Student: A histidine sits on a strand of this target, a DUF559 domain-containing protein from Sphingomonadales. How does the nanobody meet it?

Target: MSLPEVLLRQELRKKAAGARFRRQHPMGPYILDFYCAEAKLVIEVDGISHDMGDRAERDEARDAWLKEQGLKVHRISAKDVLRDPVAVADSIRRLCEERG

Starting nanobody: AVQLQASGGGFVQPGGSLRLSCAASGFTSLIVATGWFRQAPGKEREFVSAINLNDGTTYYADSVKGRFTISRDNSKNTVYLQMNSLRAEDTATYYCAATLLEPTDPRGPDDYAYWGQGTQVTVSS

The predicted pose of the binder on its target:
């Protein structure tokens, strides 16, 4: 796991009221950064292992496949996670409450 | 955390205008998008307008297109909804909402993590 993912995982664990996230969760041909089954929510941290590729093209295929599985995918830049992982985690938990 | 304060509501006659403000505080530099939603008594909350603060893209519900304009100040801490040619059916409590995550559907309330207190807009003769 990258540093942004480690920081985000740590924050999501601290305040896991109602929502549980699995990390590096295999699903079909993909491995999901963070996955909440209760809310059918996937969080992807962009700009880590994929900084070298074209984000839009790869993300479109992945997102389409995940959407067919009934999942909602949200992306957050690695830069924003590093800047304030507490704020990012808070935003994610609130999204789970809206869907759960 | 992000706190949002919606203001600018009021009582106005049909054909009138109001400008709503959504002032953000807290982690405001992380906000990717701001949206306006409204809810009339006995009805479901509906999308009104949204703006992506990174690229400036705007979105409008068909019912308000051409009458309402969403904009932002230079700091991106305040988003405005200019409402012209108001009609009775625009009567509702208006809520602003914000997200730190790139929205997959800017029109969907599920994409917004933070919500302001509502401001009442009443359009009546």
């Amino acid at each position: 796991m990258s540093l942004p993912e480690v920081l985000l995982r740590q924050e999501l664990r601290k305040k896991a009221a109602g929502a549980r996230f699995r990390r590096q969760h295999p699903m079909g041909p993909y491995i999901l950064d963070f996955y909440c089954a209760e809310a059918k929510l996937v969080i992807e941290v962009d700009g880590i292992s994929h900084d070298m590729g074209d984000r839009a093209e790869r993300d479109e295929a992945r997102d389409a496949w995940l959407k067919e599985q009934g999942l909602k995918v949200h992306r957050i830049s690695a830069k924003d996670v590093l800047r304030d992982p507490v704020a990012v985690a808070d935003s994610i938990r609130r999204l789970c409450e809206e869907r759960g | 955390a992000v706190q949002l304060q919606a203001s600018g509501g009021g009582f106005v006659q049909p054909g009138g205008s109001l400008r709503l403000s959504c002032a953000a505080s807290g982690f405001t530099s992380l906000i990717v998008a701001t949206g306006w939603f409204r809810q009339a008594p006995g009805k479901e909350r509906e999308f009104v307008s949204a703006i992506n603060l990174n690229d400036g893209t705007t979105y409008y519900a068909d019912s308000v297109k051409g009458r309402f304009t969403i904009s932002r100040d230079n700091s991106k801490n305040t988003v405005y909804l200019q409402m012209n040619s108001l009609r009775a059916e625009d009567t509702a409590t208006y809520y602003c909402a914000a997200t730190l995550l790139e929205p997959t559907d800017p029109r969907g309330p599920d994409d917004y993590a933070y919500w302001g207190q509502g401001t009442q807009v009443t359009v009546s003769s």

Tutor: Numbering each chain sequentially, that is target H74. The binder's CDR3 loop covers it and part of a neighbouring helix, while CDR1 reaches target D80, R83, D84 and A87. All structures and binding effects here are computed, not measured, and reflect how a prediction judges the interface.

Student: What does Y114D in the binder's CDR3 do?

Tutor: Predicted affinity falls. The tyrosine hydrogen-bonds to target D90 and rests against S91 and R94, whereas this candidate has no reliable placement. Aspartate probably suffers both from losing the ring and from bringing negative charge near target D90.

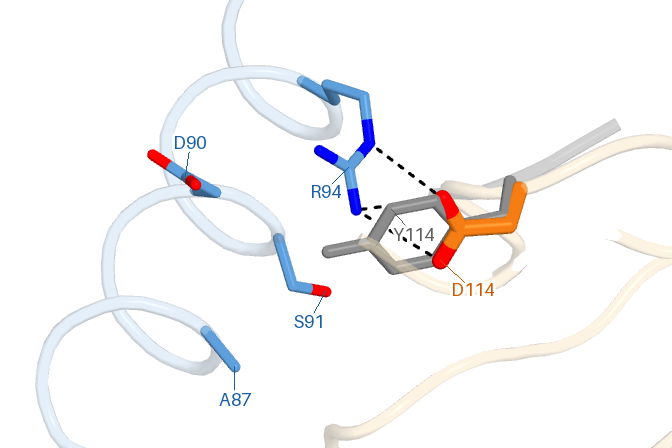
Y114D beside target D90, S91 and R94, with the old side chain gray, the new one orange and target residues blue. These views use one predicted model apiece and draw its polar contacts as dashes; the text counts only contacts that most of the models share.

Student: And E102T, in the same loop?

Tutor: Predicted affinity rises, making this the working design. The backbone hydrogen bond to target R75 stays, while that to H74 goes. Among other shifts, binder P103 and D111 gain contacts with target H74. Threonine favors extended backbones, which may help the loop lie along the strand.

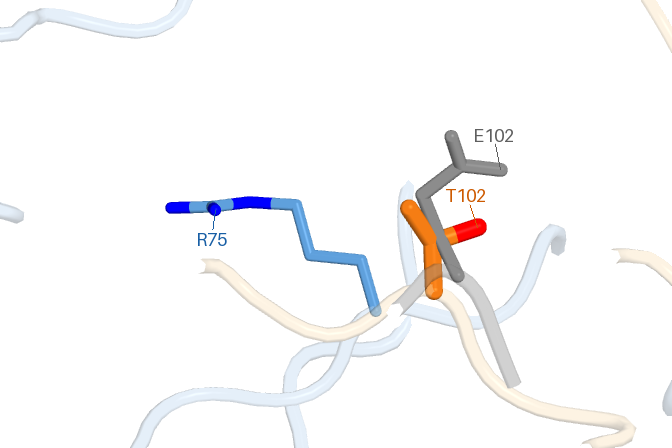
E102T beside target R75.

Student: What about its neighbour, with L101N?

Tutor: Predicted affinity falls sharply. Leucine nestles among target I43, H74, I76 and I92, and with asparagine no dependable complex emerges. A polar amide presumably suits this largely hydrophobic patch poorly.

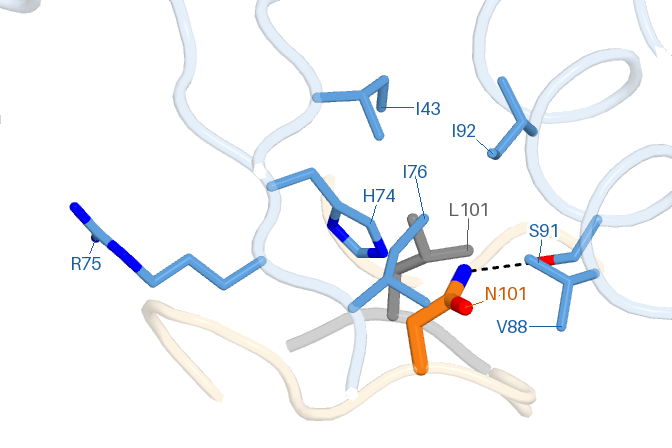
L101N among target I43, H74, I76 and I92.

Student: How does D110E fare, further along CDR3?

Tutor: Predicted affinity is about level, so D110 stays. Aspartate forms salt bridges with target K72 and R99; the longer glutamate keeps the one to K72, apparently at little cost.

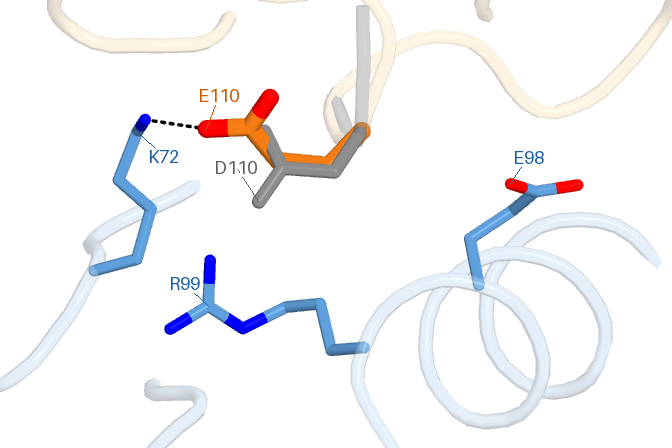
D110E near target K72, E98 and R99.

Student: And A113Y, near that loop's end?

Tutor: There is a large fall in predicted affinity. Alanine lies against S91, R94 and L95 on the target helix. The candidate cannot be placed with confidence, perhaps because a ring will not fit where the methyl group sits.

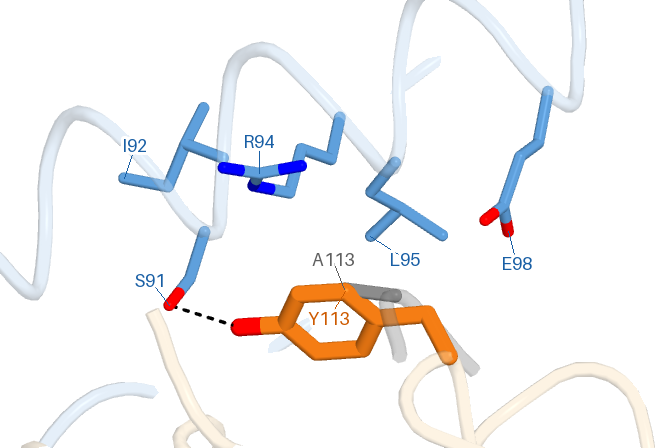
A113Y against target S91, R94 and L95.

Student: What happens in CDR1 with L30Y?

Tutor: Predicted affinity falls steeply. Leucine touches target D80, R83 and D84, while tyrosine leaves the binding geometry uncertain. Its ring may be too bulky here.

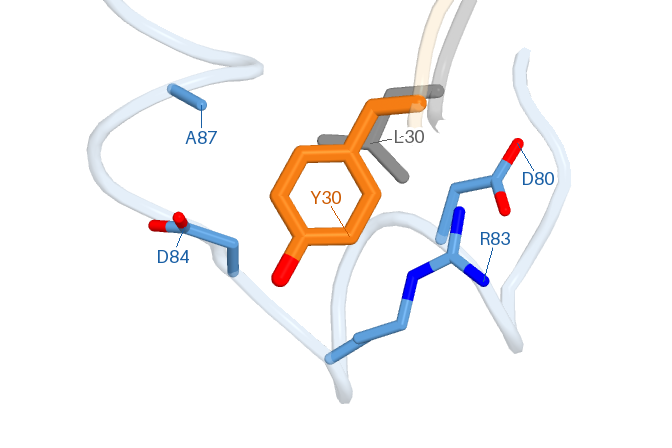
L30Y beside target D80, R83 and D84.

Student: And L30E at the same spot?

Tutor: Predicted affinity again falls a long way, with no convincing arrangement of the chains. Target D80 and D84 could repel glutamate. Taken together, the two replacements suggest that leucine's shape and neutrality suit this charged surface.

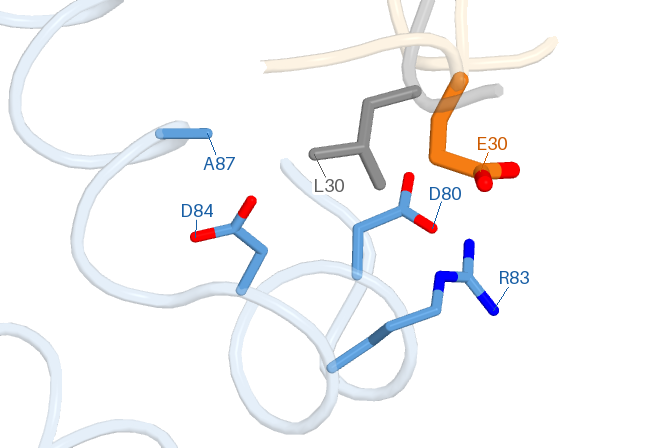
L30E beside target D80, R83 and D84.

Student: Back in CDR3, what does L100N do?

Tutor: It brings a sharp fall in predicted affinity. Leucine covers target A87 and S91, and the candidate has no trustworthy placement. Those small helix residues probably leave a shallow surface that a nonpolar side chain fills better than an amide.

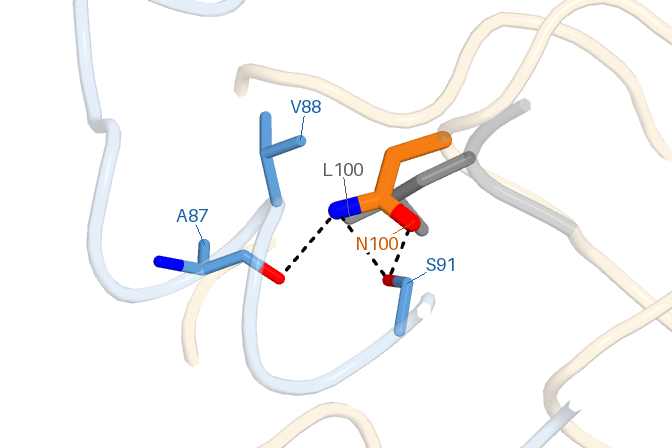
L100N next to target A87, V88 and S91.

Student: How about F27T+A113L, spanning CDR1 and CDR3?

Tutor: Predicted affinity falls heavily. In the working design, F27 touches target A87 and A113 meets target S91, R94 and L95; the candidate's contacts are unresolved. Lost aromatic packing or crowding by leucine could be responsible, but neither replacement is isolated.

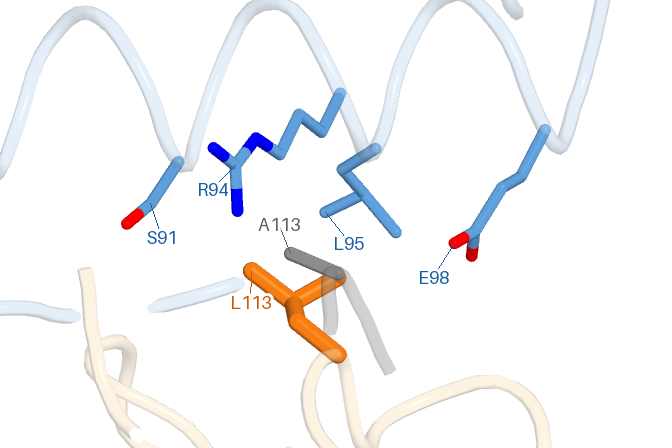
A113L against target S91, R94 and L95.

Student: What does T102S change?

Tutor: Predicted affinity hardly moves, and threonine is retained. Serine makes the same backbone-to-backbone hydrogen bond with target R75. Threonine's branching therefore seems dispensable, and being small and uncharged may be what sets both apart from glutamate.

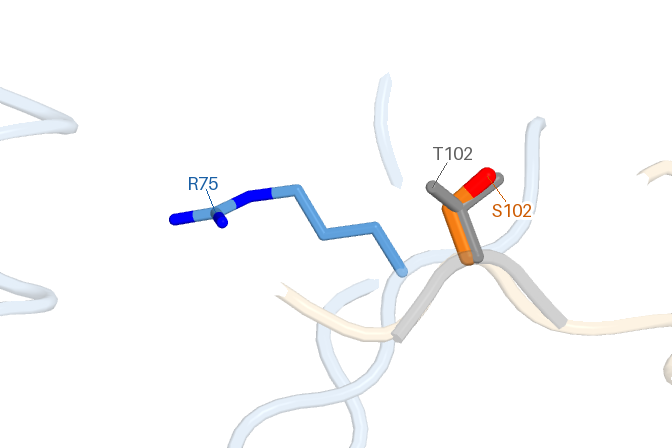
T102S beside target R75.

Student: And Y112G in CDR3?

Tutor: Predicted affinity falls greatly. The tyrosine only grazes target L95 and E98, yet glycine leaves no reliable complex. Contacts don't explain this; the ring might support the loop's shape, which flexible glycine would loosen.

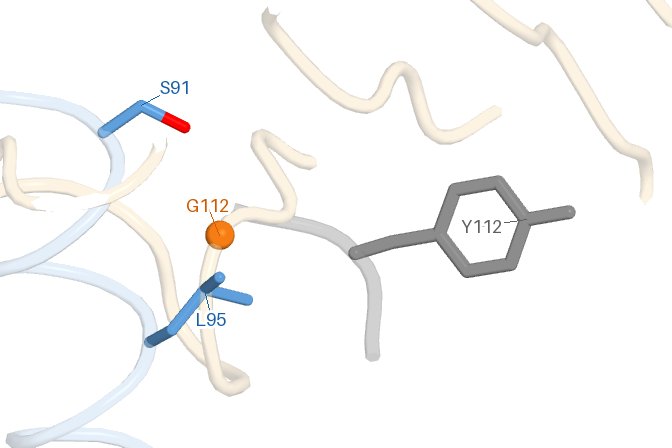
Y112G overlaid on the earlier design's pose, near target S91 and L95.

Student: What comes of L100D?

Tutor: A steep fall in predicted affinity. Leucine's contact with target A87 and S91 gives way to an uncertain placement. As with asparagine, burying a polar group here probably costs favorable interactions with water and returns little.

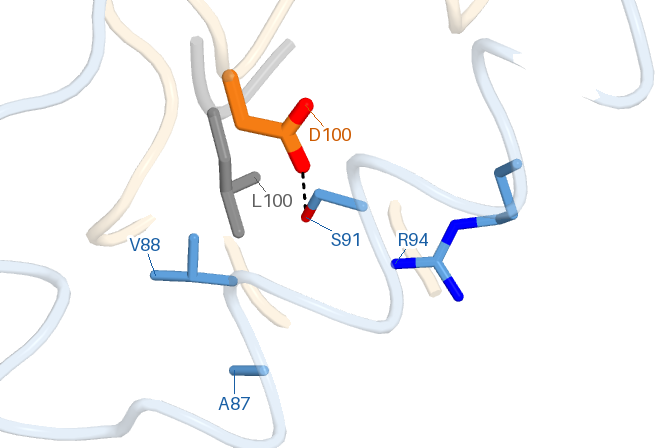
L100D near target A87, V88, S91 and R94.

Student: And Y114V?

Tutor: Predicted affinity falls far below the working design's. Tyrosine hydrogen-bonds to target D90 and the S91 backbone while leaning on R94. Valine yields no credible docking, likely because it has neither the reach nor the hydroxyl.

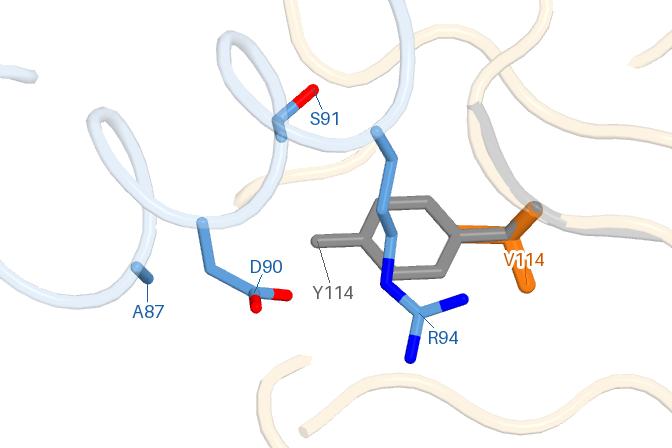
Y114V overlaid on the earlier design's pose, near target D90, S91 and R94.

Student: What about T99N, early in CDR3?

Tutor: Predicted affinity rises, and N99 joins T102 in the working design. Threonine has no consistent contact, whereas asparagine hydrogen-bonds to target H74 and S91 and touches L95. Its amide seems well placed to bridge strand and helix. Binder D105 also gains a salt bridge to target K67.

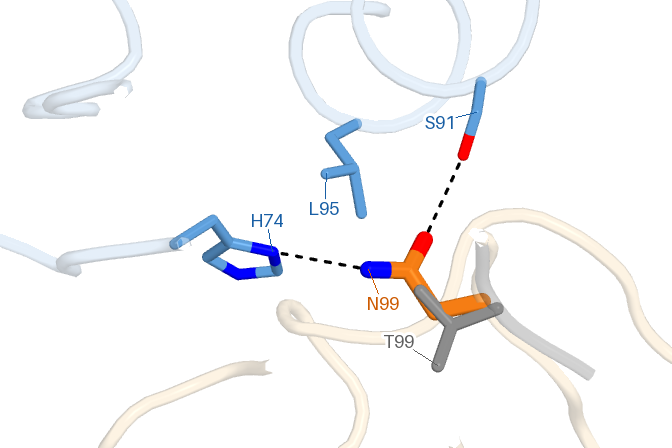
T99N among target H74, S91 and L95.

Student: How does N99I+T104W do, both in CDR3?

Tutor: Predicted affinity falls sharply, and the candidate's position is unclear. Isoleucine cannot make the amide's hydrogen bonds to target H74 and S91. Tryptophan replaces a threonine that touches target D63 and pairs backbones with V73. Either replacement could contribute.

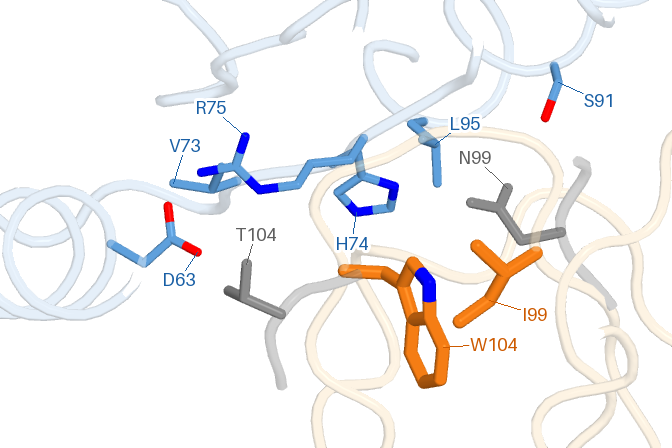
N99I+T104W overlaid on the earlier design's pose, near target D63, V73, H74 and S91.

Student: And L100Y+T104W?

Tutor: Here too the fall in predicted affinity is large. Tyrosine still meets target A87 and S91, and tryptophan spreads over target D63, K67, K72 and V73. However, the backbone hydrogen bonds at both binder positions disappear, as does binder D105's salt bridge. Bulk may push the loop out of register, though the blame cannot be divided.

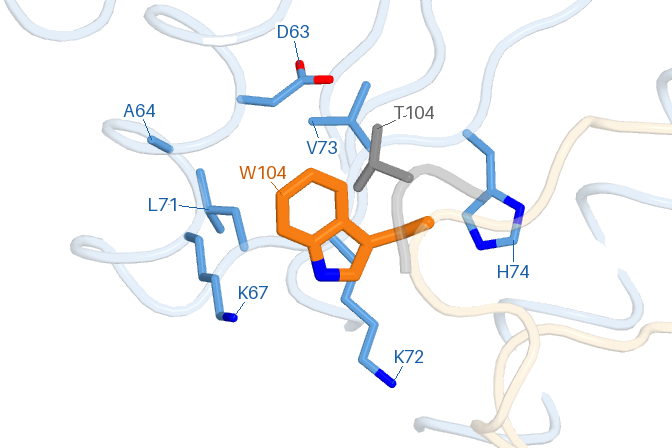
T104W among target D63, K67, K72 and V73.

Student: What does D110T do?

Tutor: Predicted affinity holds roughly steady, so the working design keeps aspartate. Its salt bridge to target R99 is exchanged for a backbone hydrogen bond to target K72, and binder S29 gains a hydrogen bond to target R83. Negative charge appears optional here.

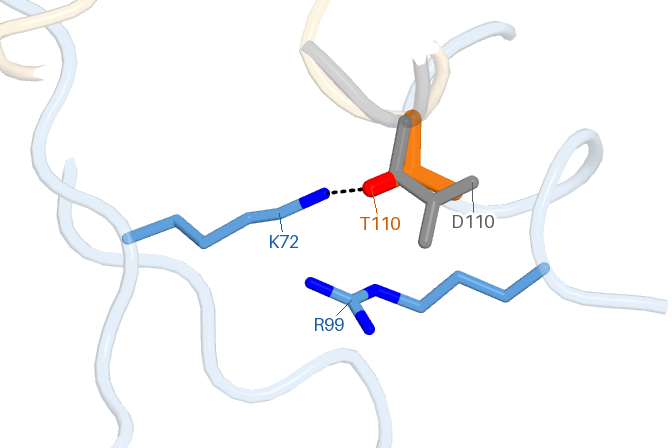
D110T near target K72 and R99.

Student: And P103T+T104S, in the middle of CDR3?

Tutor: Predicted affinity rises, and both enter the working design. Proline touches target H74; threonine keeps that contact, reaches K72 and hydrogen-bonds to the V73 backbone. Binder S104 gives up its predecessor's contacts with target D63 and V73, while binder D105 trades its salt bridge for a backbone hydrogen bond to target K72. The loop may sit better along the strand, but neither replacement can be credited alone.

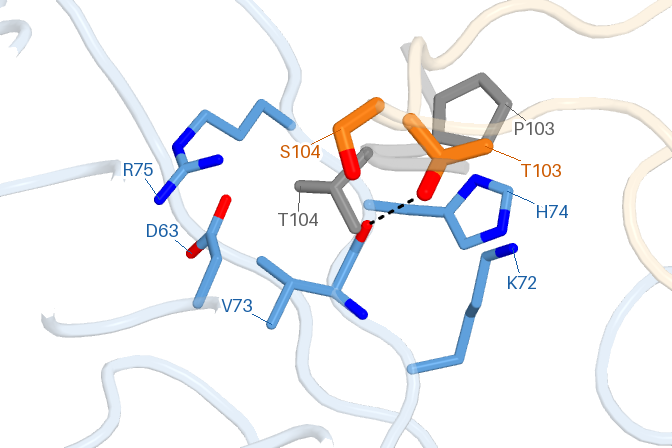
P103T+T104S beside target D63, K72, V73 and H74.

Student: Which design is best overall?

Tutor: The one carrying T99N+E102T+P103T+T104S. Its predicted affinity is far above the start's, and its interface is modelled with confidence.

Final nanobody: AVQLQASGGGFVQPGGSLRLSCAASGFTSLIVATGWFRQAPGKEREFVSAINLNDGTTYYADSVKGRFTISRDNSKNTVYLQMNSLRAEDTATYYCAANLLTTSDPRGPDDYAYWGQGTQVTVSS

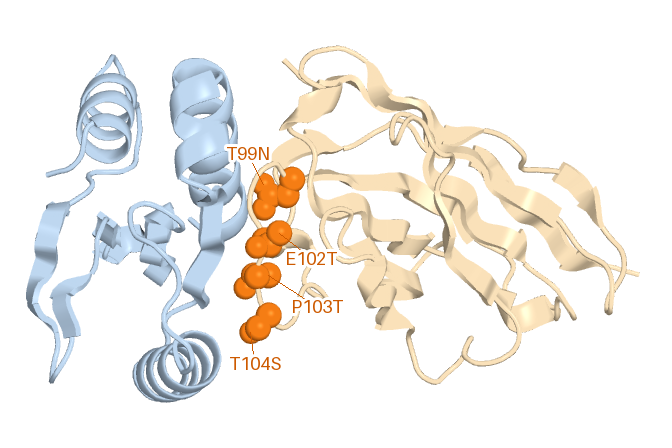
The final complex, with the target pale blue, the binder pale orange and side chains that differ from the start as orange spheres.

Student: So what does this target want from a binder?

Tutor: The predictions favor a CDR3 that holds strand and helix together. Binder L101 fills the hydrophobic patch around target I76 and I92, binder L100 covers target A87 and S91, and binder N99 links target H74 to S91. Along the helix, they favor a small binder A113 and the ring and hydroxyl of binder Y114. Along the strand, they favor threonine or serine at binder position 102, with T103 and S104 as a pair.

They also favor keeping binder L30 and Y112, while position 110 accepts aspartate, glutamate or threonine. What they disfavor is polar or charged replacements for the contact leucines, bulk at 113, loss of either tyrosine at 112 or 114, and both combinations containing W104.